Biochemist: The target is coenzyme PQQ synthesis protein D (PqqD) from Paenibacillaceae: MSNINCNSVVSRTPGVVTRKEENRKFIVYNPATDEIHLLQPVAHAILKLCEYSCEVDKLASIASEEIPALGCEEGKMAVWKLLERLEQRKLVTISN

The starting nanobody, numbered sequentially, is: EVQLLESGGGLVQAGDSLRLSCAASGRTVSDFNMGWFRQAPGKEREFVAAISWFRGITYYADSVKGRFTISRDNAKNTVYLQMNSLKPEDTAIYYCAAVDILDDGELTSPDEYDYWGQGTQVTVSS

Predicted complex (target, then binder):
């Protein structure tokens, strides 16, 4: 399990490619792992915000402002959970 | 990988209540949207209830609204279906299902769920 904290830095894994599909899903391919992932729109939007390296706490604030589904008090916790899951799929890298 | 095990089914009379449990192992239920589906003999698997990972928003089939309640207990890694005012048409095999929070879609569609339990029989007699 990752030890994500407010000082952690997250960035999108290099080389990941995305394509929008029907039914509001996104196909995401990671050439380093040769794996294909399906992401729902909110998860994809967070992955897009990770294009540039950013502290997790700052990313959570940006996501809650820019992604309407996350614009509530619980939204930052949702971002942390989604980042943890994306890291487990090797779609982002998190360093402490 | 997550494994799902339903329990709590049985034979009851119309008007009775029953609580189904879905115990998860291997991974935490908080990583998933969770749903209950049912299949009567000769029929397709149909949606019963779902609970979202984020904020615990619940969804119900029209046929069970007001009678059934889905809930989640993260400490016990278990999802429940409380079934009140049972009717003979509720007779079915009940299945617990899960889909990862990253790749979910419509929670009312069985095709969107990746993980399934083996099912538990509920029989409601007149």
């Amino acid at each position: 399990m990752s030890n994500i904290n407010c000082n952690s830095v997250v960035s999108r894994t290099p080389g990941v490619v995305t394509r929008k599909e029907e039914n509001r899903k996104f196909i995401v391919y990671n050439p380093a792992t040769d794996e294909i992932h399906l992401l729902q729109p909110v998860a994809h939007a967070i992955l897009k915000l990770c294009e540039y390296s950013c502290e997790v706490d700052k990313l959570a604030s940006i996501a809650s402002e820019e992604i309407p589904a996350l614009g509530c008090e619980e939204g930052k916790m949702a971002v942390w959970k989604l980042l943890e899951r994306l890291e487990q799929r090797k779609l982002v890298t998190i360093s402490n | 990988e997550v494994q799902l095990l339903e329990s709590g089914g049985g034979l009851v009379q119309a008007g009775d209540s029953l609580r189904l449990s879905c115990a998860a192992s291997g991974r935490t239920v908080s990583d998933f949207n969770m749903g209950w589906f049912r299949q009567a003999p000769g029929k397709e698997r149909e949606f019963v209830a779902a609970i979202s990972w984020f904020r615990g928003i619940t969804y119900y089939a029209d046929s069970v609204k007001g009678r059934f309640t889905i809930s989640r207990d993260n400490a016990k890694n278990t999802v429940y279906l409380q079934m009140n005012s049972l009717k003979p048409e509720d007779t079915a095999i009940y299945y617990c299902a899960a889909v990862d929070i990253l790749d979910d879609g419509e929670l009312t569609s069985p095709d969107e769920y990746d993980y399934w339990g083996q099912g538990t029989q509920v029989t409601v007699s007149s």

Structural biologist: All structures and binding effects here are computed, not measured.

Biochemist: Is the R55G+D104N nanobody predicted to hold the target more tightly?

Structural biologist: Seemingly not; its grip loosens. The binder's Arg55 in CDR2 only grazes the target's Cys72 and Glu74, and its Asp104 in CDR3 only grazes Lys25 and Gln40. The variant cannot be placed reliably, so the cause is unclear.

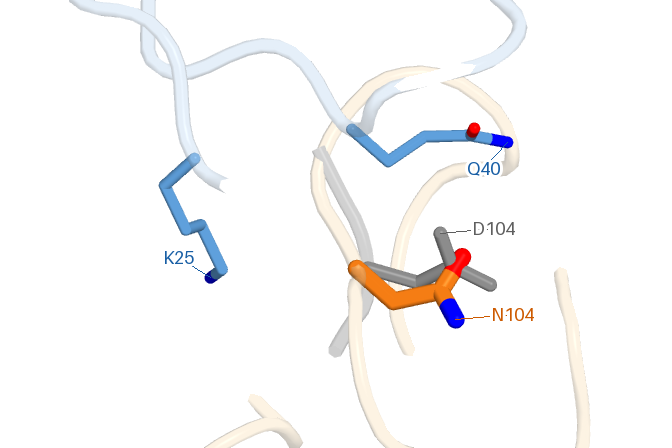
D104N near target Lys25 and Gln40, with the old side chain gray, the new one orange and target residues blue. In every panel, a dashed line is a polar contact in that particular model; the discussion ignores those that don't recur across predictions.

Biochemist: True or false: compared with the reference, still our starting design, F54Y+D104P+G105Q changes predicted binding very little.

Structural biologist: True. In CDR2, Tyr54 keeps phenylalanine's contacts with target Leu70, Glu74 and Ala78 but loses Cys72. Pro104 settles against target Lys25, Leu38 and Leu39, and Gln105 against Gln40, while binder Asp103 leaves Leu38. Gains and losses may cancel.

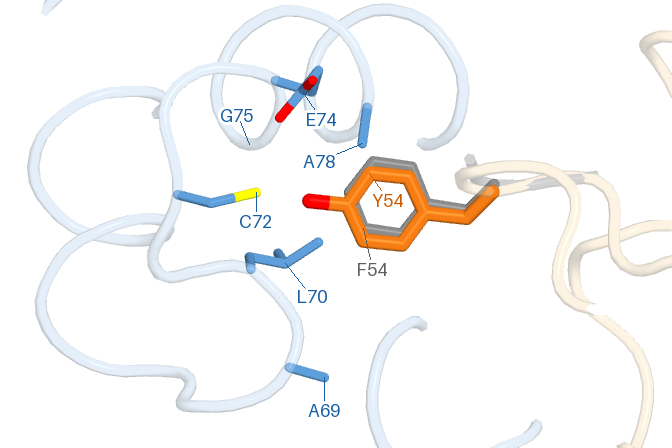
F54Y beside target Leu70, Cys72, Glu74 and Ala78.

Biochemist: Pick the word for predicted binding with F54G+D103Y: stronger or weaker?

Structural biologist: Weaker. Glycine gives up all of Phe54's packing. Tyr103 reaches target His37 and Leu39, hydrogen-bonding to the histidine, but forfeits the Leu38 contact and Arg89 salt bridge. Binder Leu102 also loses Arg89. Either edit could be responsible.

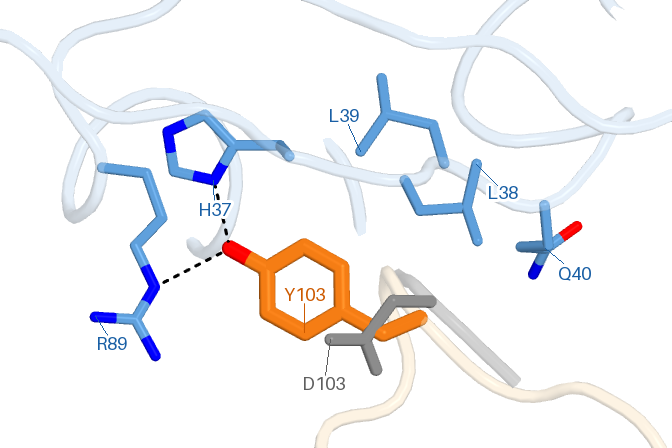
D103Y among target His37, Leu38, Leu39 and Arg89.

Biochemist: Is F54Y+D103T expected to bind less well than the reference?

Structural biologist: No, about as well. Tyr54 again retains most of the ring's packing. Thr103 stays against target Leu38 and trades the Arg89 salt bridge for a backbone hydrogen bond to Lys25. Binder Arg55 also pairs with target Glu74, perhaps compensating.

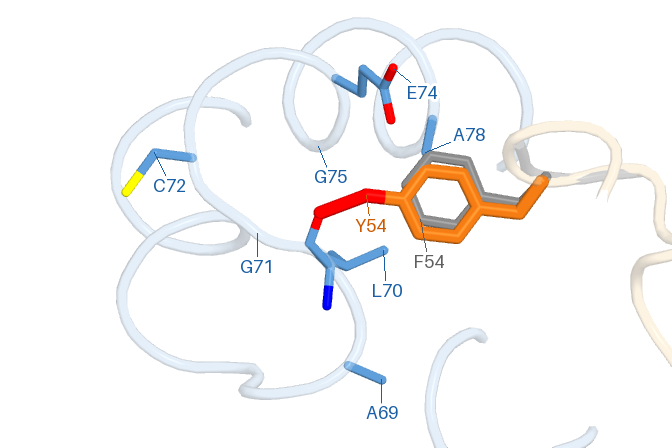
F54Y near target Leu70, Glu74 and Ala78.

Biochemist: What's the computed verdict on F54Y+R55G+D111E?

Structural biologist: Unfavorable: much weaker binding, with no dependable pose. Tyr54 has been tolerated, and binder Asp111 has no steady target contact to lose. Suspicion falls on Gly55, shared with the first candidate, which may make CDR2 too flexible.

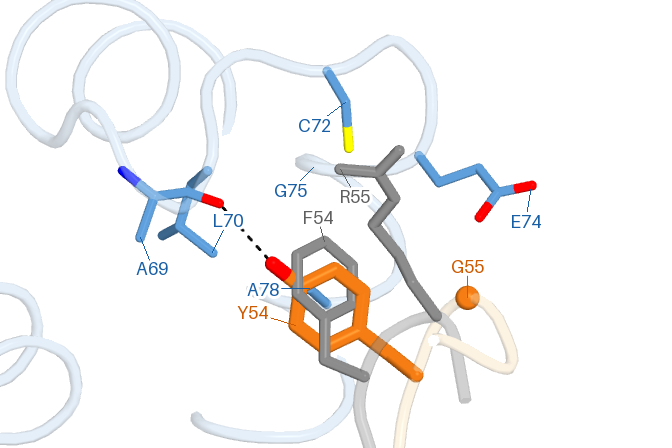
F54Y and R55G with target Leu70, Cys72, Glu74 and Ala78.

Biochemist: Does R27W+L102Y tighten the modelled grip?

Structural biologist: Seemingly not; it loosens greatly, and the pose is uncertain. Tryptophan removes a CDR1 positive charge near target Arg85, which should be welcome. But binder Leu102 nestles against Arg85, Leu86 and Arg89 on a target helix while hydrogen-bonding backbone to backbone with Gln40. Tyrosine may not fit there.

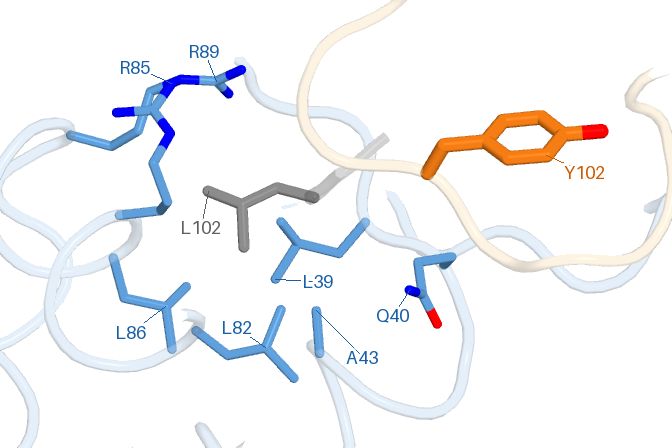
L102Y, laid onto the reference pose, among target Gln40, Arg85, Leu86 and Arg89.

Biochemist: True or false: D103N+D104E barely alters predicted binding.

Structural biologist: True. Asn103 keeps target Leu38 but loses the Arg89 salt bridge, while the longer Glu104 rests on Gln40. That bridge seems dispensable here.

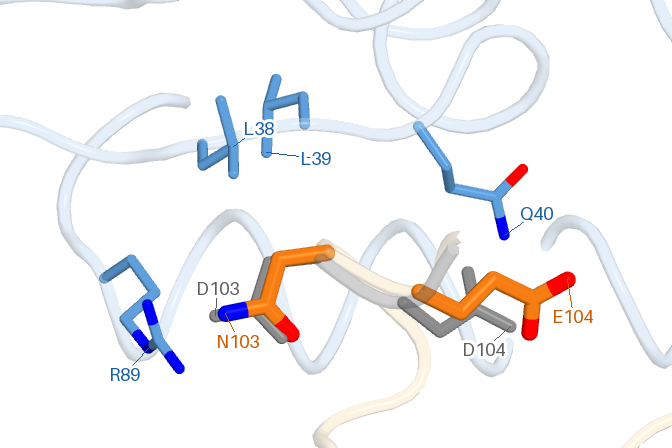
D103N and D104E near target Leu38, Gln40 and Arg89.

Biochemist: And L102T alone: stronger or weaker in the predictions?

Structural biologist: Far weaker, with no convincing pose. This single edit shows how much Leu102 matters. Shorter, polar threonine probably cannot fill the nonpolar space between target Leu86 and the arginine stems.

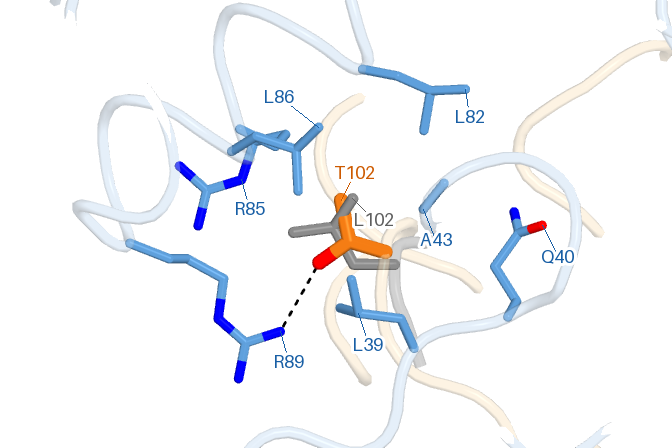
L102T among target Gln40, Arg85, Leu86 and Arg89.

Biochemist: Should we expect R55Y+L102Y to bind less well than the reference?

Structural biologist: Yes, much less well, and it cannot be positioned with confidence. Tyr55 replaces a marginal contact, and its own effect is unknown. Both Tyr102 candidates fare badly, as does Thr102, suggesting that the site needs leucine's size and shape.

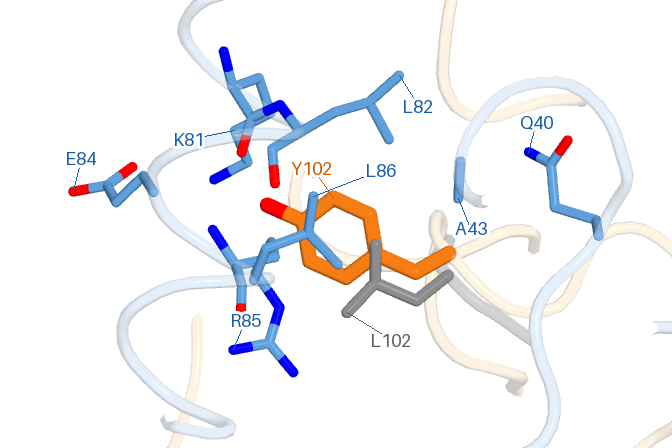
L102Y, overlaid on the reference pose, near target Ala43, Leu82, Arg85 and Leu86.

Biochemist: What's the predicted verdict on R55L+D104Y?

Structural biologist: Unfavorable: weaker binding. Leu55 lies against target Glu74 and Tyr104 against Gln40, both previously just brushed, while binder Asp103 leaves Leu38. These contacts don't readily explain the decline.

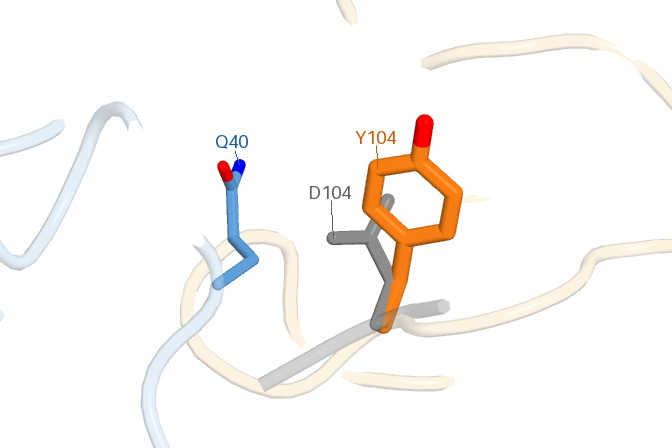
D104Y beside target Gln40.

Biochemist: Does D104Y alone hold on more tightly in the model?

Structural biologist: Seemingly yes, and it becomes the reference. Tyr104 again lies against target Gln40, offering more surface than aspartate, and Asp103 again leaves Leu38. The previous candidate differs only by R55L, so that edit accounts for its setback, perhaps because leucine cannot complement the acidic Glu74.

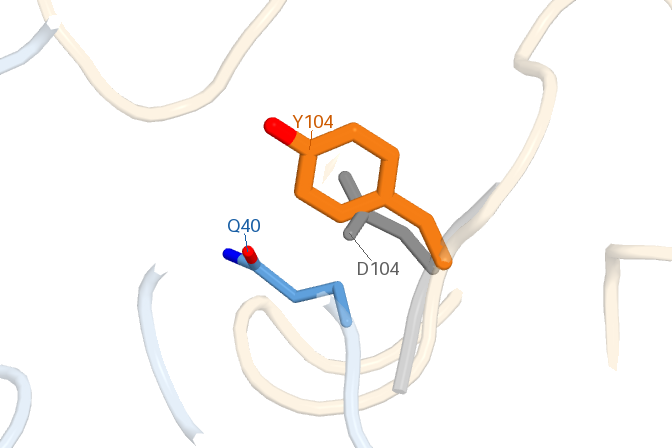
D104Y against target Gln40.

Biochemist: True or false: adding N33D+V99R+I101L changes predicted binding very little.

Structural biologist: False; it improves, and all three edits are carried forward. Binder positions 33 and 99 make no steady target contact before or after. Leu101 keeps isoleucine's backbone hydrogen bond to target Gln40 and packing on Leu82 and Arg85, but loses Lys81. Binder Tyr104 gains target Arg24 and Lys25, and binder Arg27 now touches Arg85, while Asp103 loses a backbone hydrogen bond to Lys25. CDR3 may be resettling, but no single edit can be credited.

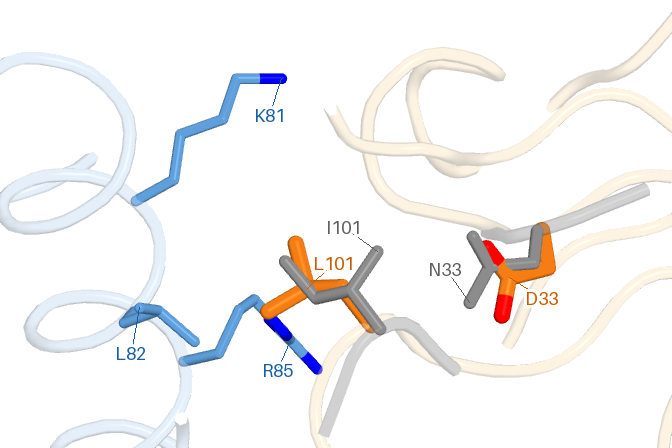
I101L and N33D, with target Lys81, Leu82 and Arg85.

Biochemist: Stronger or weaker predicted binding for R27Y+D100H?

Structural biologist: Much weaker, without a trustworthy pose. Tyr27 removes a like charge beside target Arg85, but binder Asp100 forms salt bridges with both Arg85 and Arg89, which histidine cannot replace. That loss is the likelier cause.

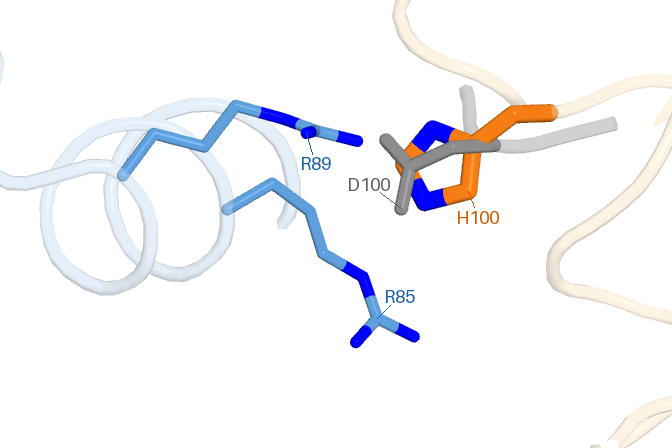
D100H near target Arg85 and Arg89.

Biochemist: Is R55W+D103N predicted to bind less well than the reference?

Structural biologist: Yes, far less well, and its placement is unresolved. In this reference, binder Arg55 touches target Cys72 and pairs with Glu74, while Asp103 pairs with Arg89. Both charges go. Asn103 was tolerated in an earlier background, so bulky Trp55 looks more suspect.

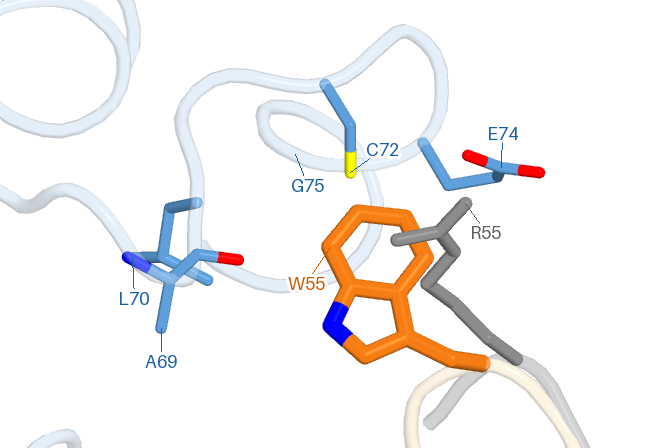
R55W, superimposed on the reference pose, near target Leu70, Cys72 and Glu74.

Biochemist: What's the modelled verdict on R27Y+L101M+Y104H?

Structural biologist: Unfavorable: weaker binding. Tyr27 leaves target Arg85, which binder Phe32 now touches. Met101 keeps leucine's contacts and adds Lys81. His104 retains hydrogen bonds to the target backbone at Asn23 and Leu38 and adds one at Arg24, but loses tyrosine's packing on Arg24, Leu38 and Gln40. The smaller ring may be the cost.

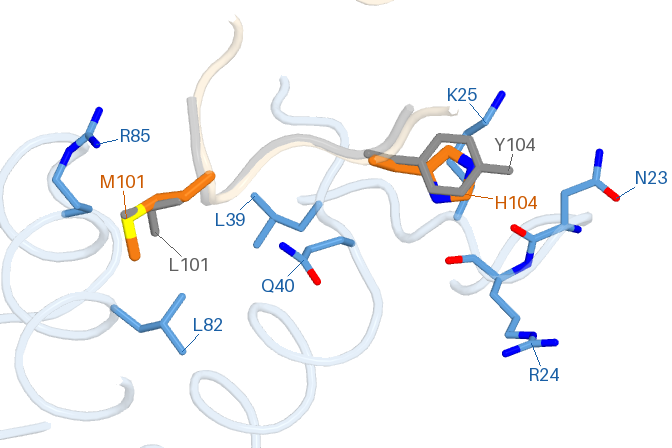
Y104H and L101M with target Asn23, Arg24, Lys25, Gln40, Leu82 and Arg85.

Biochemist: Is R27E+E106S expected to grip more tightly?

Structural biologist: Seemingly yes, and it becomes the reference. Glu27 turns a like-charge encounter with target Arg85 into a salt bridge. Binder Asp31 also pairs with Arg85, and Tyr104 adds packing on target Asn23. Binder position 106 has no steady contact either way. Charge reversal is the plausible explanation, though it isn't tested alone.

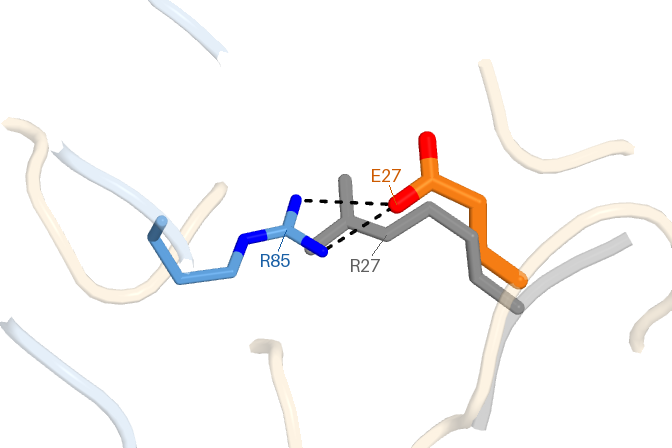
R27E beside target Arg85.

Biochemist: True or false: F32H+F54V+D103W leaves predicted binding nearly unchanged.

Structural biologist: False; it deteriorates sharply, and no reliable pose emerges. Binder Phe32 only skims target Arg85, but valine removes the Phe54 ring from the patch between Leu70 and Ala78, and tryptophan removes Asp103's charge beside Arg89. Their effects cannot be separated.

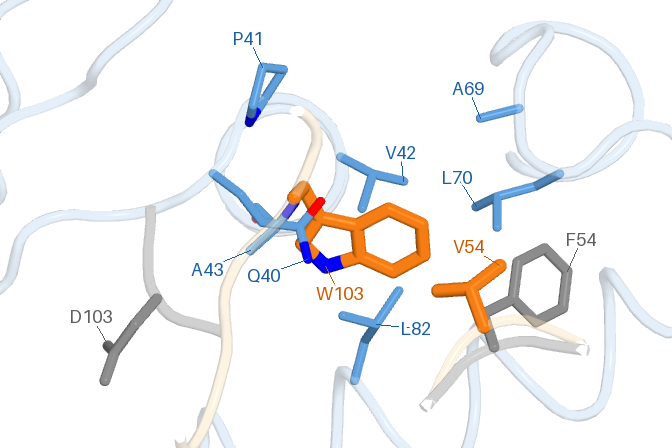
F54V and D103W, laid onto the reference pose, with target Gln40, Ala43, Leu70 and Leu82.

Biochemist: Which design comes out best?

Structural biologist: The one carrying R27E+N33D+V99R+I101L+D104Y+E106S. It is predicted to bind far better than the start, with moderate confidence in its interface: EVQLLESGGGLVQAGDSLRLSCAASGETVSDFDMGWFRQAPGKEREFVAAISWFRGITYYADSVKGRFTISRDNAKNTVYLQMNSLKPEDTAIYYCAARDLLDYGSLTSPDEYDYWGQGTQVTVSS

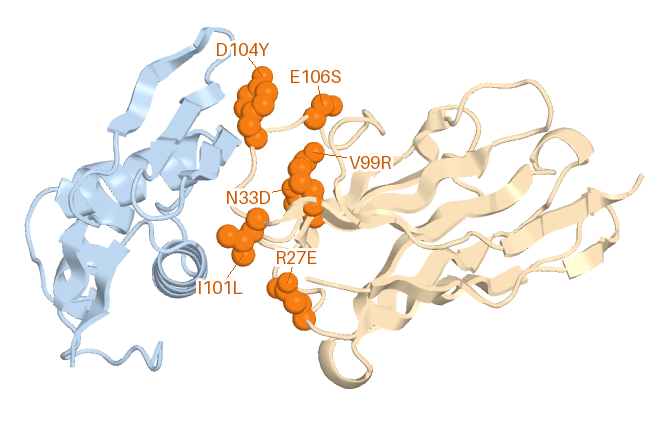
The final complex, with the target pale blue, the binder pale orange and changed side chains as orange spheres.

Biochemist: So what does this target want from a binder?

Structural biologist: The predictions favor acidic side chains facing its basic helix: binder Glu27, Asp31 and Asp100 pair with target Lys81, Arg85 and Arg89 between them. Asp103 contributes too, but seems more replaceable.

They also favor close nonpolar packing. Binder Leu101 and Leu102 sit against that helix while their backbones hydrogen-bond to target Gln40. Tyr104 spans target Asn23 to Lys25 and Leu38 to Gln40. In CDR2, Trp53 covers target Ala78, Lys81 and Leu82, position 54 suits phenylalanine or tyrosine beside Leu70, and Arg55 complements Glu74.

Avoid threonine or tyrosine at binder position 102, and replacing Arg55. With less certainty, since those edits come in combinations, avoid losing Asp100's charge, shrinking the rings at 54 or 104, large aromatics at 103, and a positive charge at 27.